# Side-chain changes in a minibinder against a WYL domain protein

The target was a WYL domain-containing protein from a Candidatus Woesearchaeota archaeon. The site was a mostly helical surface with hydrophobic side chains flanked by charged ones, and the binder was a three-helix protein of 63 residues.

Target sequence: MIEDFIVQPQKMVLYCFSTEHLQKKDKVRFYYALKGRDGKTGIVKLAKIQHIGKGVLLVPYMYDEDVTQFFRVWNLNYKRQKVIVDEETDMVRKP

Starting binder: SDRRLAIKALLIVSEVLAGRLRSKSEEEIKNMFDEIIKEVKTPEAKKIIEELKRLAIEEYRAQ

Folding the sequences together gives this model.
């Protein structure tokens, strides 16, 4: 059946944010919180985020509120858009 | 879930790093993490959250 080939759309939230207003020390601390000092304890890893470009995150819908809280803690300027994604690989261009 | 608990712990670390928990004592911050750790089921998540606790306290003491 054709239905067996249809990938169920995945609900995601696209976040676009800026750190340009942050001082250098705060940018460093923010990126430690974003990525983790060891690459394992940051919000990107813990919330299964795809960091798809400078200032651009693709967040699973179930972690949307957590990421919103994270940005509010850092007083970041951001925009968010709920999206439907056929395949996450279409948003990530790295082999 | 343990993943959500780890995220909650990271949010506390972020608040400390951003200078937002200055009104709380060090012991109050430790207790926030200890309450999370009580609910953690896996050793992997516990290790992550304990590392996050250590980082938060280290930063708090440096303020």
């Amino acid at each position: 059946m054709i239905e067996d080939f249809i990938v169920q759309p995945q609900k995601m939230v696209l976040y676009c944010f800026s750190t340009e207003h942050l001082q250098k020390k705060d940018k460093v601390r923010f990126y430690y919180a974003l990525k983790g000092r060891d690459g394992k304890t940051g919000i990107v890893k813990l919330a299964k985020i795809q960091h798809i470009g400078k200032g651009v995150l693709l967040v699973p819908y179930m972690y949307d509120e957590d990421v919103t809280q994270f940005f509010r803690v850092w007083n970041l300027n951001y925009k968010r858009q709920k999206v439907i994604v056929d395949e996450e690989t279409d948003m990530v261009r790295k082999p | 879930s343990d993943r959500r608990l780890a995220i909650k712990a990271l949010l506390i670390v972020s608040e400390v790093l951003a200078g937002r928990l200055r009104s709380k004592s060090e012991e109050e911050i430790k207790n926030m993490f200890d309450e999370i750790i009580k609910e953690v089921k896996t050793p992997e998540a516990k290790k992550i959250i304990e590392e996050l606790k250590r980082l938060a306290i280290e930063e708090y003491r440096a303020q």

The binder's first helix ran from target L46 and Y63 past F70 to V73 and W74, and its third helix lay near target T41, R37 and R29. All structures and effects on binding were inferred from computer predictions, and none was measured. Each mutant was made from, and compared with, the best design so far.

## 1. A6F, L17K and L52F

Binder A6 rested against target L46, L17 against target W74, and L52 against target T41. Predicted binding after these changes was much weaker, and the starting design was kept. The mutant could not be placed reliably on the target. Crowding at position 6 or a charge beside W74 may have been responsible, but the three effects could not be separated.

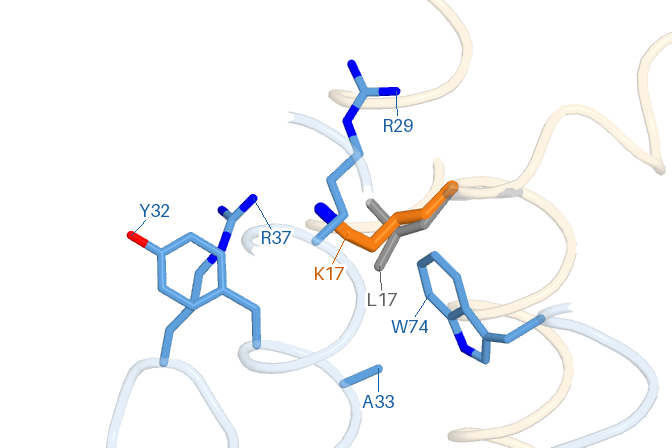
L17K, laid onto the earlier design's pose near target R29, A33 and W74, with the old side chain gray, the new one orange and target residues blue. Each close-up shows one of several predicted models, with close polar atoms joined by dashes; the discussion ignores those that don't recur across predictions.

## 2. R20E, L55G and E59P

Binder R20, in a loop, hydrogen-bonded to the backbone of target V73. L55 touched target R37, and E59 formed a salt bridge with target R29. The modelled interaction suffered, and the changes were dropped. E20 only grazed V73, while G55 and P59 made no lasting contact. Glutamate cannot donate arginine's hydrogen bond, and glycine and proline may also have destabilized the third helix.

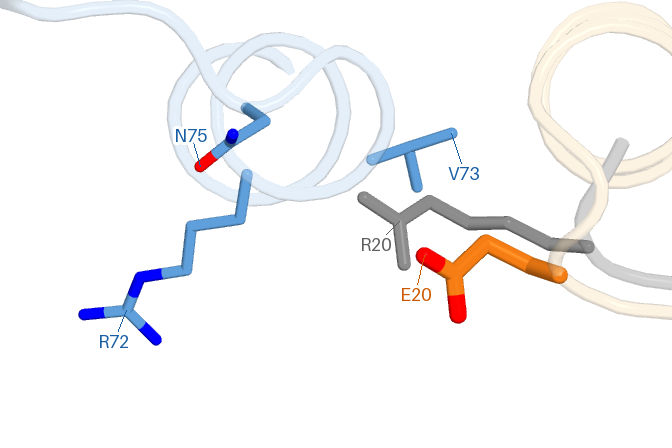
R20E beside target R72, V73 and N75.

## 3. L52F

Binder L52, in the third helix, touched only target T41. On this prediction, L52F made binding stronger, and the mutant became the best design so far. F52 kept T41 and also reached target L46, so the larger ring probably helped by covering more hydrophobic surface. Elsewhere, binder L17 gained a backbone hydrogen bond to target R29, and S14 lost contact with target F70.

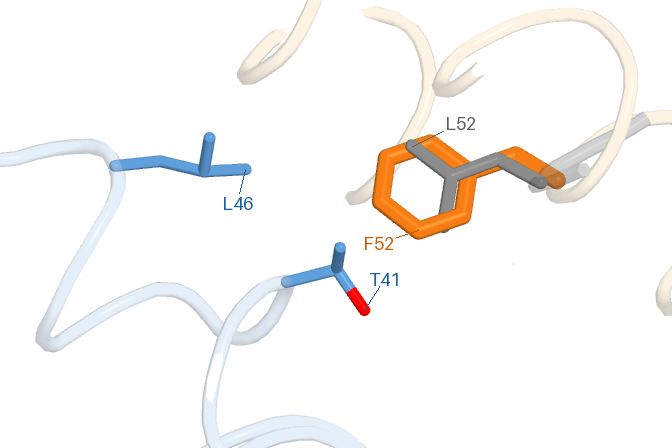
L52F with target T41 and L46.

## 4. S14A

Binder S14 now lay against target W74 and hydrogen-bonded to it. S14A had essentially no net effect on computed binding and was not retained. A14 contacted both F70 and W74 of the target, suggesting that nonpolar contact made up for the lost hydrogen bond.

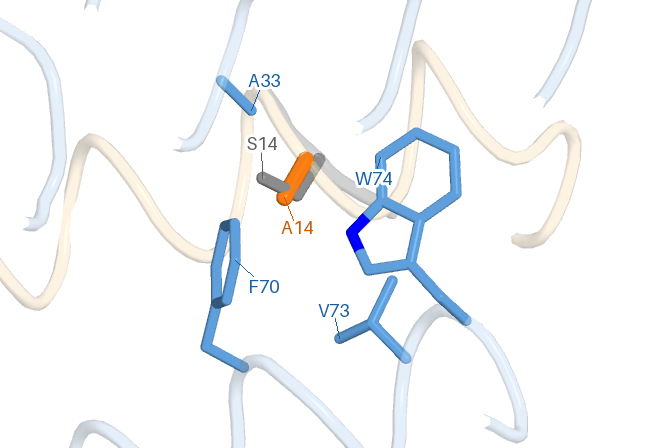
S14A among target F70, V73 and W74.

## 5. R3W, S14P and I48V

Binder R3 hydrogen-bonded to the backbone of target K45 and L46 and lay against target L46, K48 and Y63. S14 met target W74, and binder I48 touched target T41. Swapping in these residues left a much weaker predicted binder, which was discarded. No dependable complex emerged. Proline probably distorted the main binding helix, and tryptophan was unlikely to reproduce arginine's hydrogen bonds.

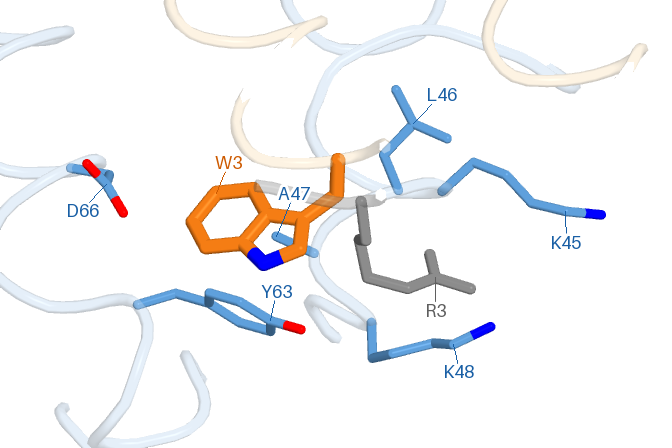
R3W near target K45, L46, K48 and Y63.

## 6. I7L, E15H and E59K

Binder I7 sat among target I43, L46, A47, Y63 and D66. E15 touched target V73, and E59 paired with target R29. With these changes, predicted recognition deteriorated sharply, so none was kept. The binder's position became uncertain. Lysine at 59 would replace attraction to R29 with repulsion, a plausible cause that was not isolated.

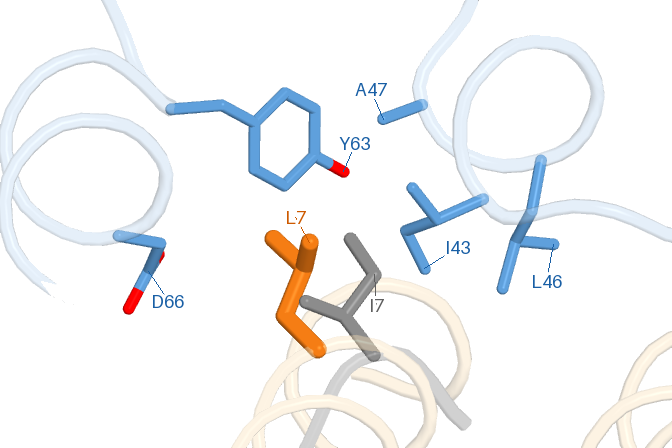
I7L among target I43, L46, A47, Y63 and D66.

## 7. I7Y, L17W and R20Y

Binder I7 occupied the patch between target L46 and Y63, L17 contacted target R29 and W74, and R20 bonded to the target V73 backbone. Computed binding after these changes was far weaker, and the mutant was set aside. It had no well-defined binding arrangement. Three bulky aromatic residues may have been too much for this face, particularly at the closely surrounded position 7.

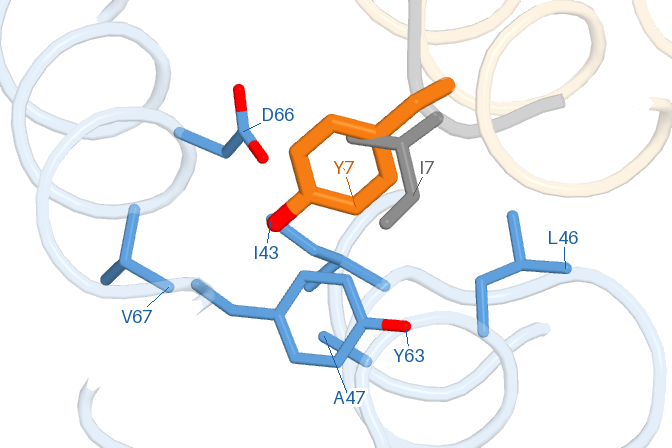
I7Y with target I43, L46, Y63, D66 and V67.

## 8. V13Y, S14A and R20K

Binder V13 had no regular target contact, while S14 and R20 hydrogen-bonded to target W74 and V73, respectively. The predicted interaction benefited, making this mutant the best design so far. Y13 brushed target R37, A14 met target F70, and K20 preserved the bond to the V73 backbone. Binder L17 now leaned on target R29 but lost its hydrogen bond there. S14A alone had been neutral, so the gain probably involved V13Y, R20K or the combination.

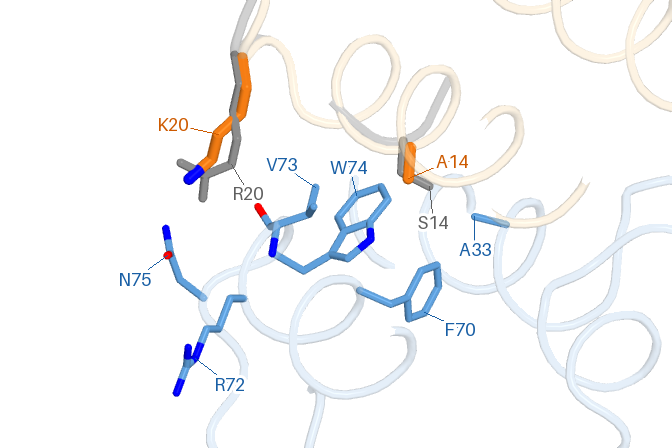
R20K and S14A near target F70, R72, V73 and W74.

## 9. I48Q, F52I and A62S

Binder F52 contacted target T41 and L46, whereas binder I48 and A62 had no stable contacts with the target. On this prediction, the changes made binding little different, and they were not adopted. I52 kept only T41, Q48 lightly touched target K40 and L46, and S62 stayed clear. A new contact between binder L17 and target A33 may have helped offset the loss of the ring.

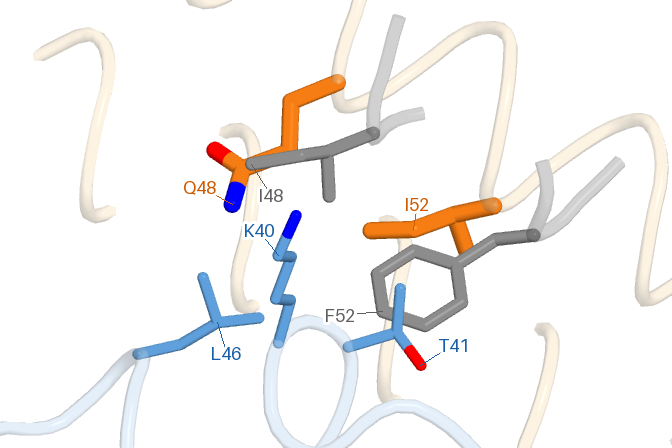
F52I and I48Q with target K40, T41 and L46.

## 10. I7L, A18Y, F52Y and E59Y

Binder I7 lay between target L46 and Y63, A18 against target W74, and F52 against target T41 and L46. E59 paired with target R29. What followed from the changes was severe impairment of modelled binding, and they were dropped. No trustworthy placement was obtained. Added bulk beside W74 and loss of the salt bridge were both possible causes.

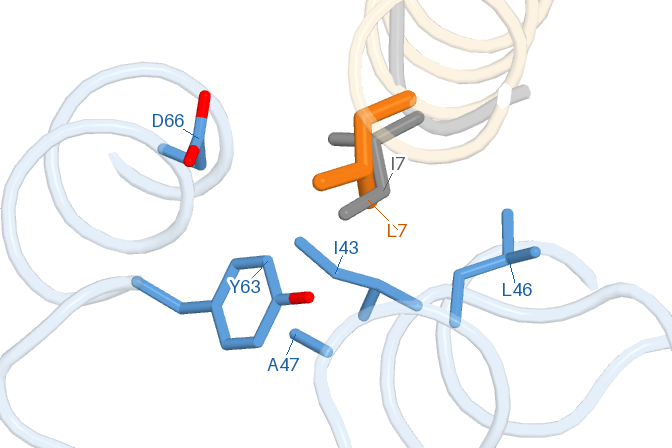
I7L beside target L46, A47, Y63 and D66.

## 11. R4K, K8R, E27K and Y60K

Binder R4 hydrogen-bonded to the target M62 backbone, touched target Y63 and formed a salt bridge with target D66. Binder K8, E27 and Y60 made no sustained target contact. Swapping in the four residues gave a stronger predicted binder, which became the best design so far. K4 reproduced all of arginine's interactions, and the other three remained off the interface. The contacts did not explain the gain.

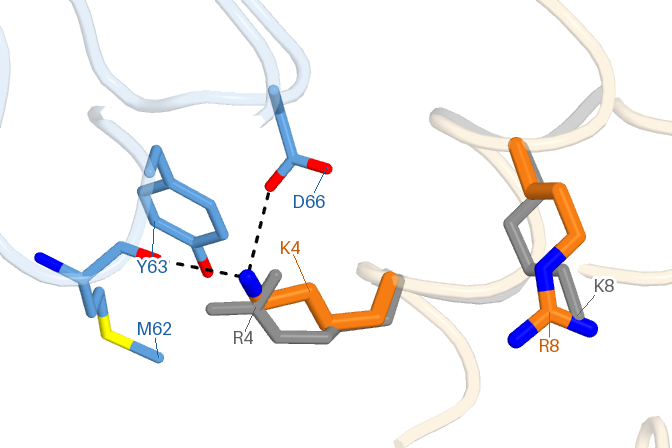
R4K and K8R near target M62, Y63 and D66.

## 12. A6G, L17I, K20M and E59D

Binder A6 touched target L46, and L17 touched target R29 and W74. K20 bonded to the backbone of target R72 and V73, and E59 paired with R29. With these changes, computed recognition deteriorated greatly, and the mutant was discarded. Its position on the target was unresolved. The changes looked modest, but glycine weakens helices, methionine lacks lysine's hydrogen-bond donor, and aspartate has a shorter reach than glutamate.

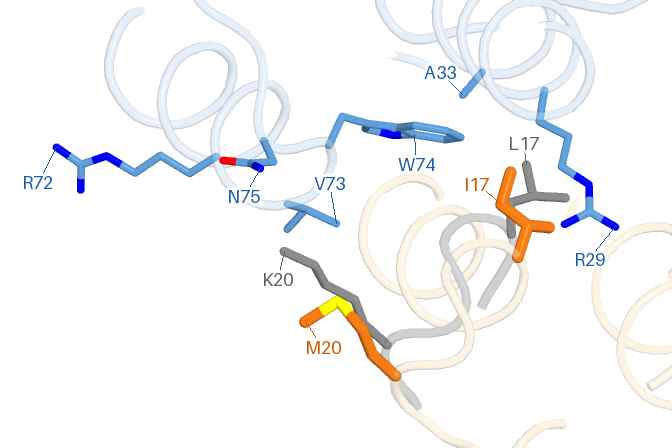
L17I and K20M near target R29, R72, V73 and W74.

## 13. F52L

Binder F52 spanned target T41 and L46. Predicted binding after F52L was about the same, and phenylalanine stayed. L52 touched only T41, but binder I48 now contacted target L46. That substitute contact may explain why the ring mattered less here than in mutant 3.

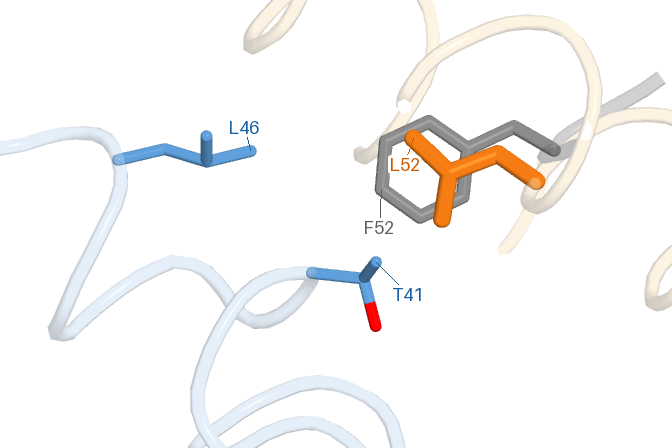
F52L with target T41 and L46.

## 14. I7L

Binder I7 contacted target L46, A47, Y63 and D66. The modelled interaction was largely unaffected by I7L, and isoleucine was retained. L7 exchanged target A47 for I43 and kept the other contacts, so either aliphatic shape appeared to fit. This suggested that the losses in mutants 6 and 10 owed more to their other changes.

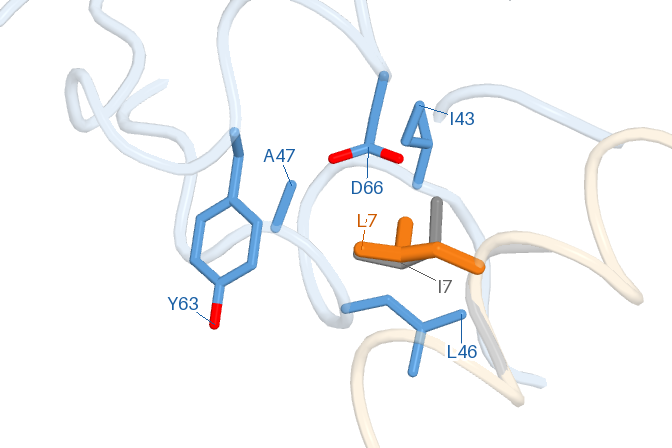
I7L among target I43, L46, A47, Y63 and D66.

## 15. K4E, K20R and R54V

Binder K4 engaged target M62, Y63 and D66, K20 bonded to the backbone of target R72 and V73, and R54 lay near the like-charged target K40. On this prediction, the changes made binding weaker, and they were not kept. E4 lost the salt bridge and only skimmed M62, while R20 touched V73 without hydrogen bonding. V54 had no lasting target contact. The lost polar interactions probably outweighed any relief of repulsion at K40.

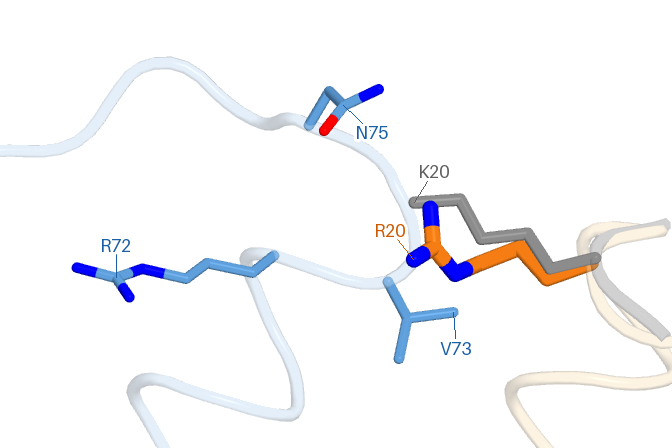
K20R beside target R72, V73 and N75.

## 16. L10F, L11M, A14V and A18M

Binder L10 contacted target G42, I43, L46 and F70, and L11 contacted target Q69 and F70. A14 touched F70, and A18 touched target W74. The changes impaired predicted binding and were dropped. F10 added target A33, M11 kept leucine's partners, and V14 and M18 both met target V73 and W74. However, binder A6 lost target L46 and E15 lost V73, suggesting that the extra bulk shifted the helix.

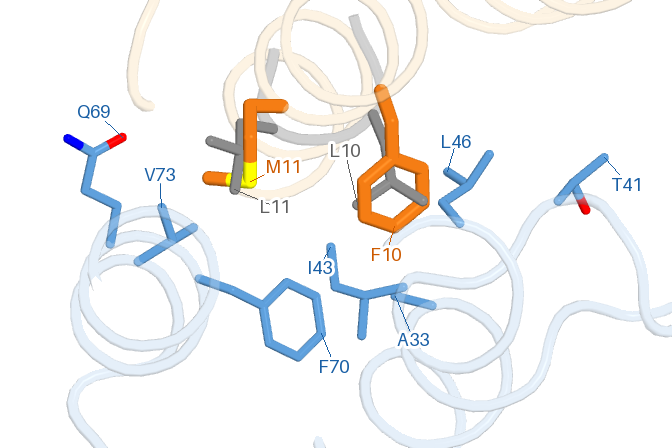
L10F and L11M with target A33, I43, L46, Q69 and F70.

## 17. L10F, E15Y and R54Y

Binder L10 sat between target L46 and F70, E15 touched target V73, and R54 was close to target K40. Swapping in the aromatic residues left a far weaker binder in the prediction, and it was set aside. F10 gained target A33 but lost G42, Y15 kept V73, and Y54 held no contact. Binder R3 and A6 no longer rested on L46, and A14 left F70. As in mutant 16, the larger residue at 10 may have displaced its neighbors.

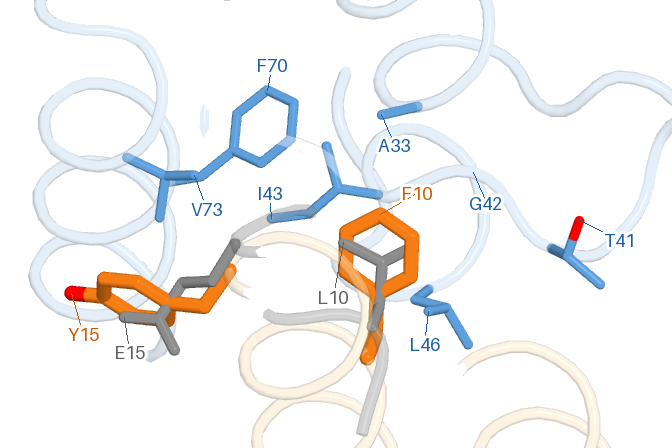
L10F and E15Y near target A33, L46, F70 and V73.

## 18. K4R, A14S and K20R

Binder K4 paired with target D66, A14 touched target F70, and K20 bonded to the backbone of target R72 and V73. With the starting residues restored, modelled recognition deteriorated, so the reversions were not kept. R4 preserved lysine's contacts, but R20 made no hydrogen bond. S14 met target W74 instead of F70, and binder L10 also lost F70. These losses pointed tentatively to positions 14 and 20.

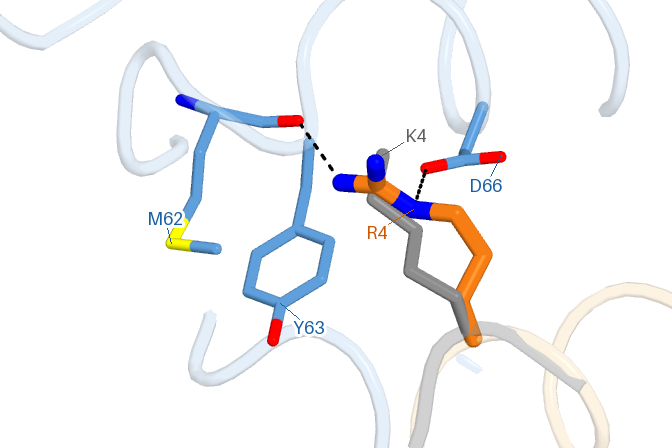
K4R with target M62, Y63 and D66.

## 19. E15M, A18W and E59L

Binder E15 touched target V73, A18 touched target W74, and E59 paired with target R29. Predicted binding after these changes was much weaker, and they were discarded. M15 kept V73 and W18 added target D26 to its W74 contact, but L59 lost the salt bridge. Binder R3 and L10 stopped resting on target L46, and A14 moved from F70 to W74. The large ring may have levered the helix out of position.

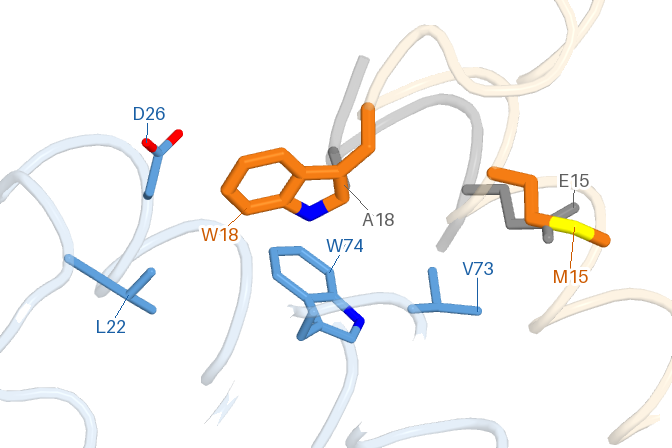
A18W and E15M near target D26, V73 and W74.

## The final design and what the target favored

The best design overall was mutant 11, predicted to bind far better than the start. It carried R4K, K8R, V13Y, S14A, R20K, E27K, L52F and Y60K, and its interface was modelled with confidence.

Final binder: SDRKLAIRALLIYAEVLAGKLRSKSEKEIKNMFDEIIKEVKTPEAKKIIEEFKRLAIEEKRAQ

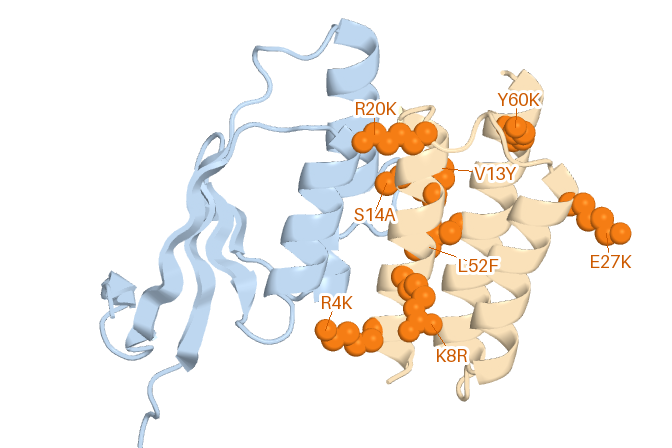
The final complex, with the target pale blue, the binder pale orange and side chains that differ from the start as orange spheres.

The predictions favored a first helix with a closely fitted hydrophobic face. This meant isoleucine or leucine at binder position 7 against target L46 and Y63, leucines at 10 and 11 around target F70, and leucine at 17 beside target W74. Small residues suited positions 6, 14 and 18. On the third helix, F52 helped early by reaching target L46, although leucine later served about as well.

Around this core, the favored designs had R3 bonding to the target L46 backbone, a positive residue at 4 facing target D66, and K20 bonding to the backbone of target R72 and V73. Binder E51 and E59 formed salt bridges with target K40 and R29, respectively. Every mutant that replaced E59 had weaker predicted binding, though that position was never changed alone.

The predictions argued against bulkier residues at binder positions 6, 7, 10 and 18, acidic residues at 4 and 20, and proline or glycine within the helices. These cautions all came from mutants with several changes, so they applied more firmly to the combinations than to any single residue.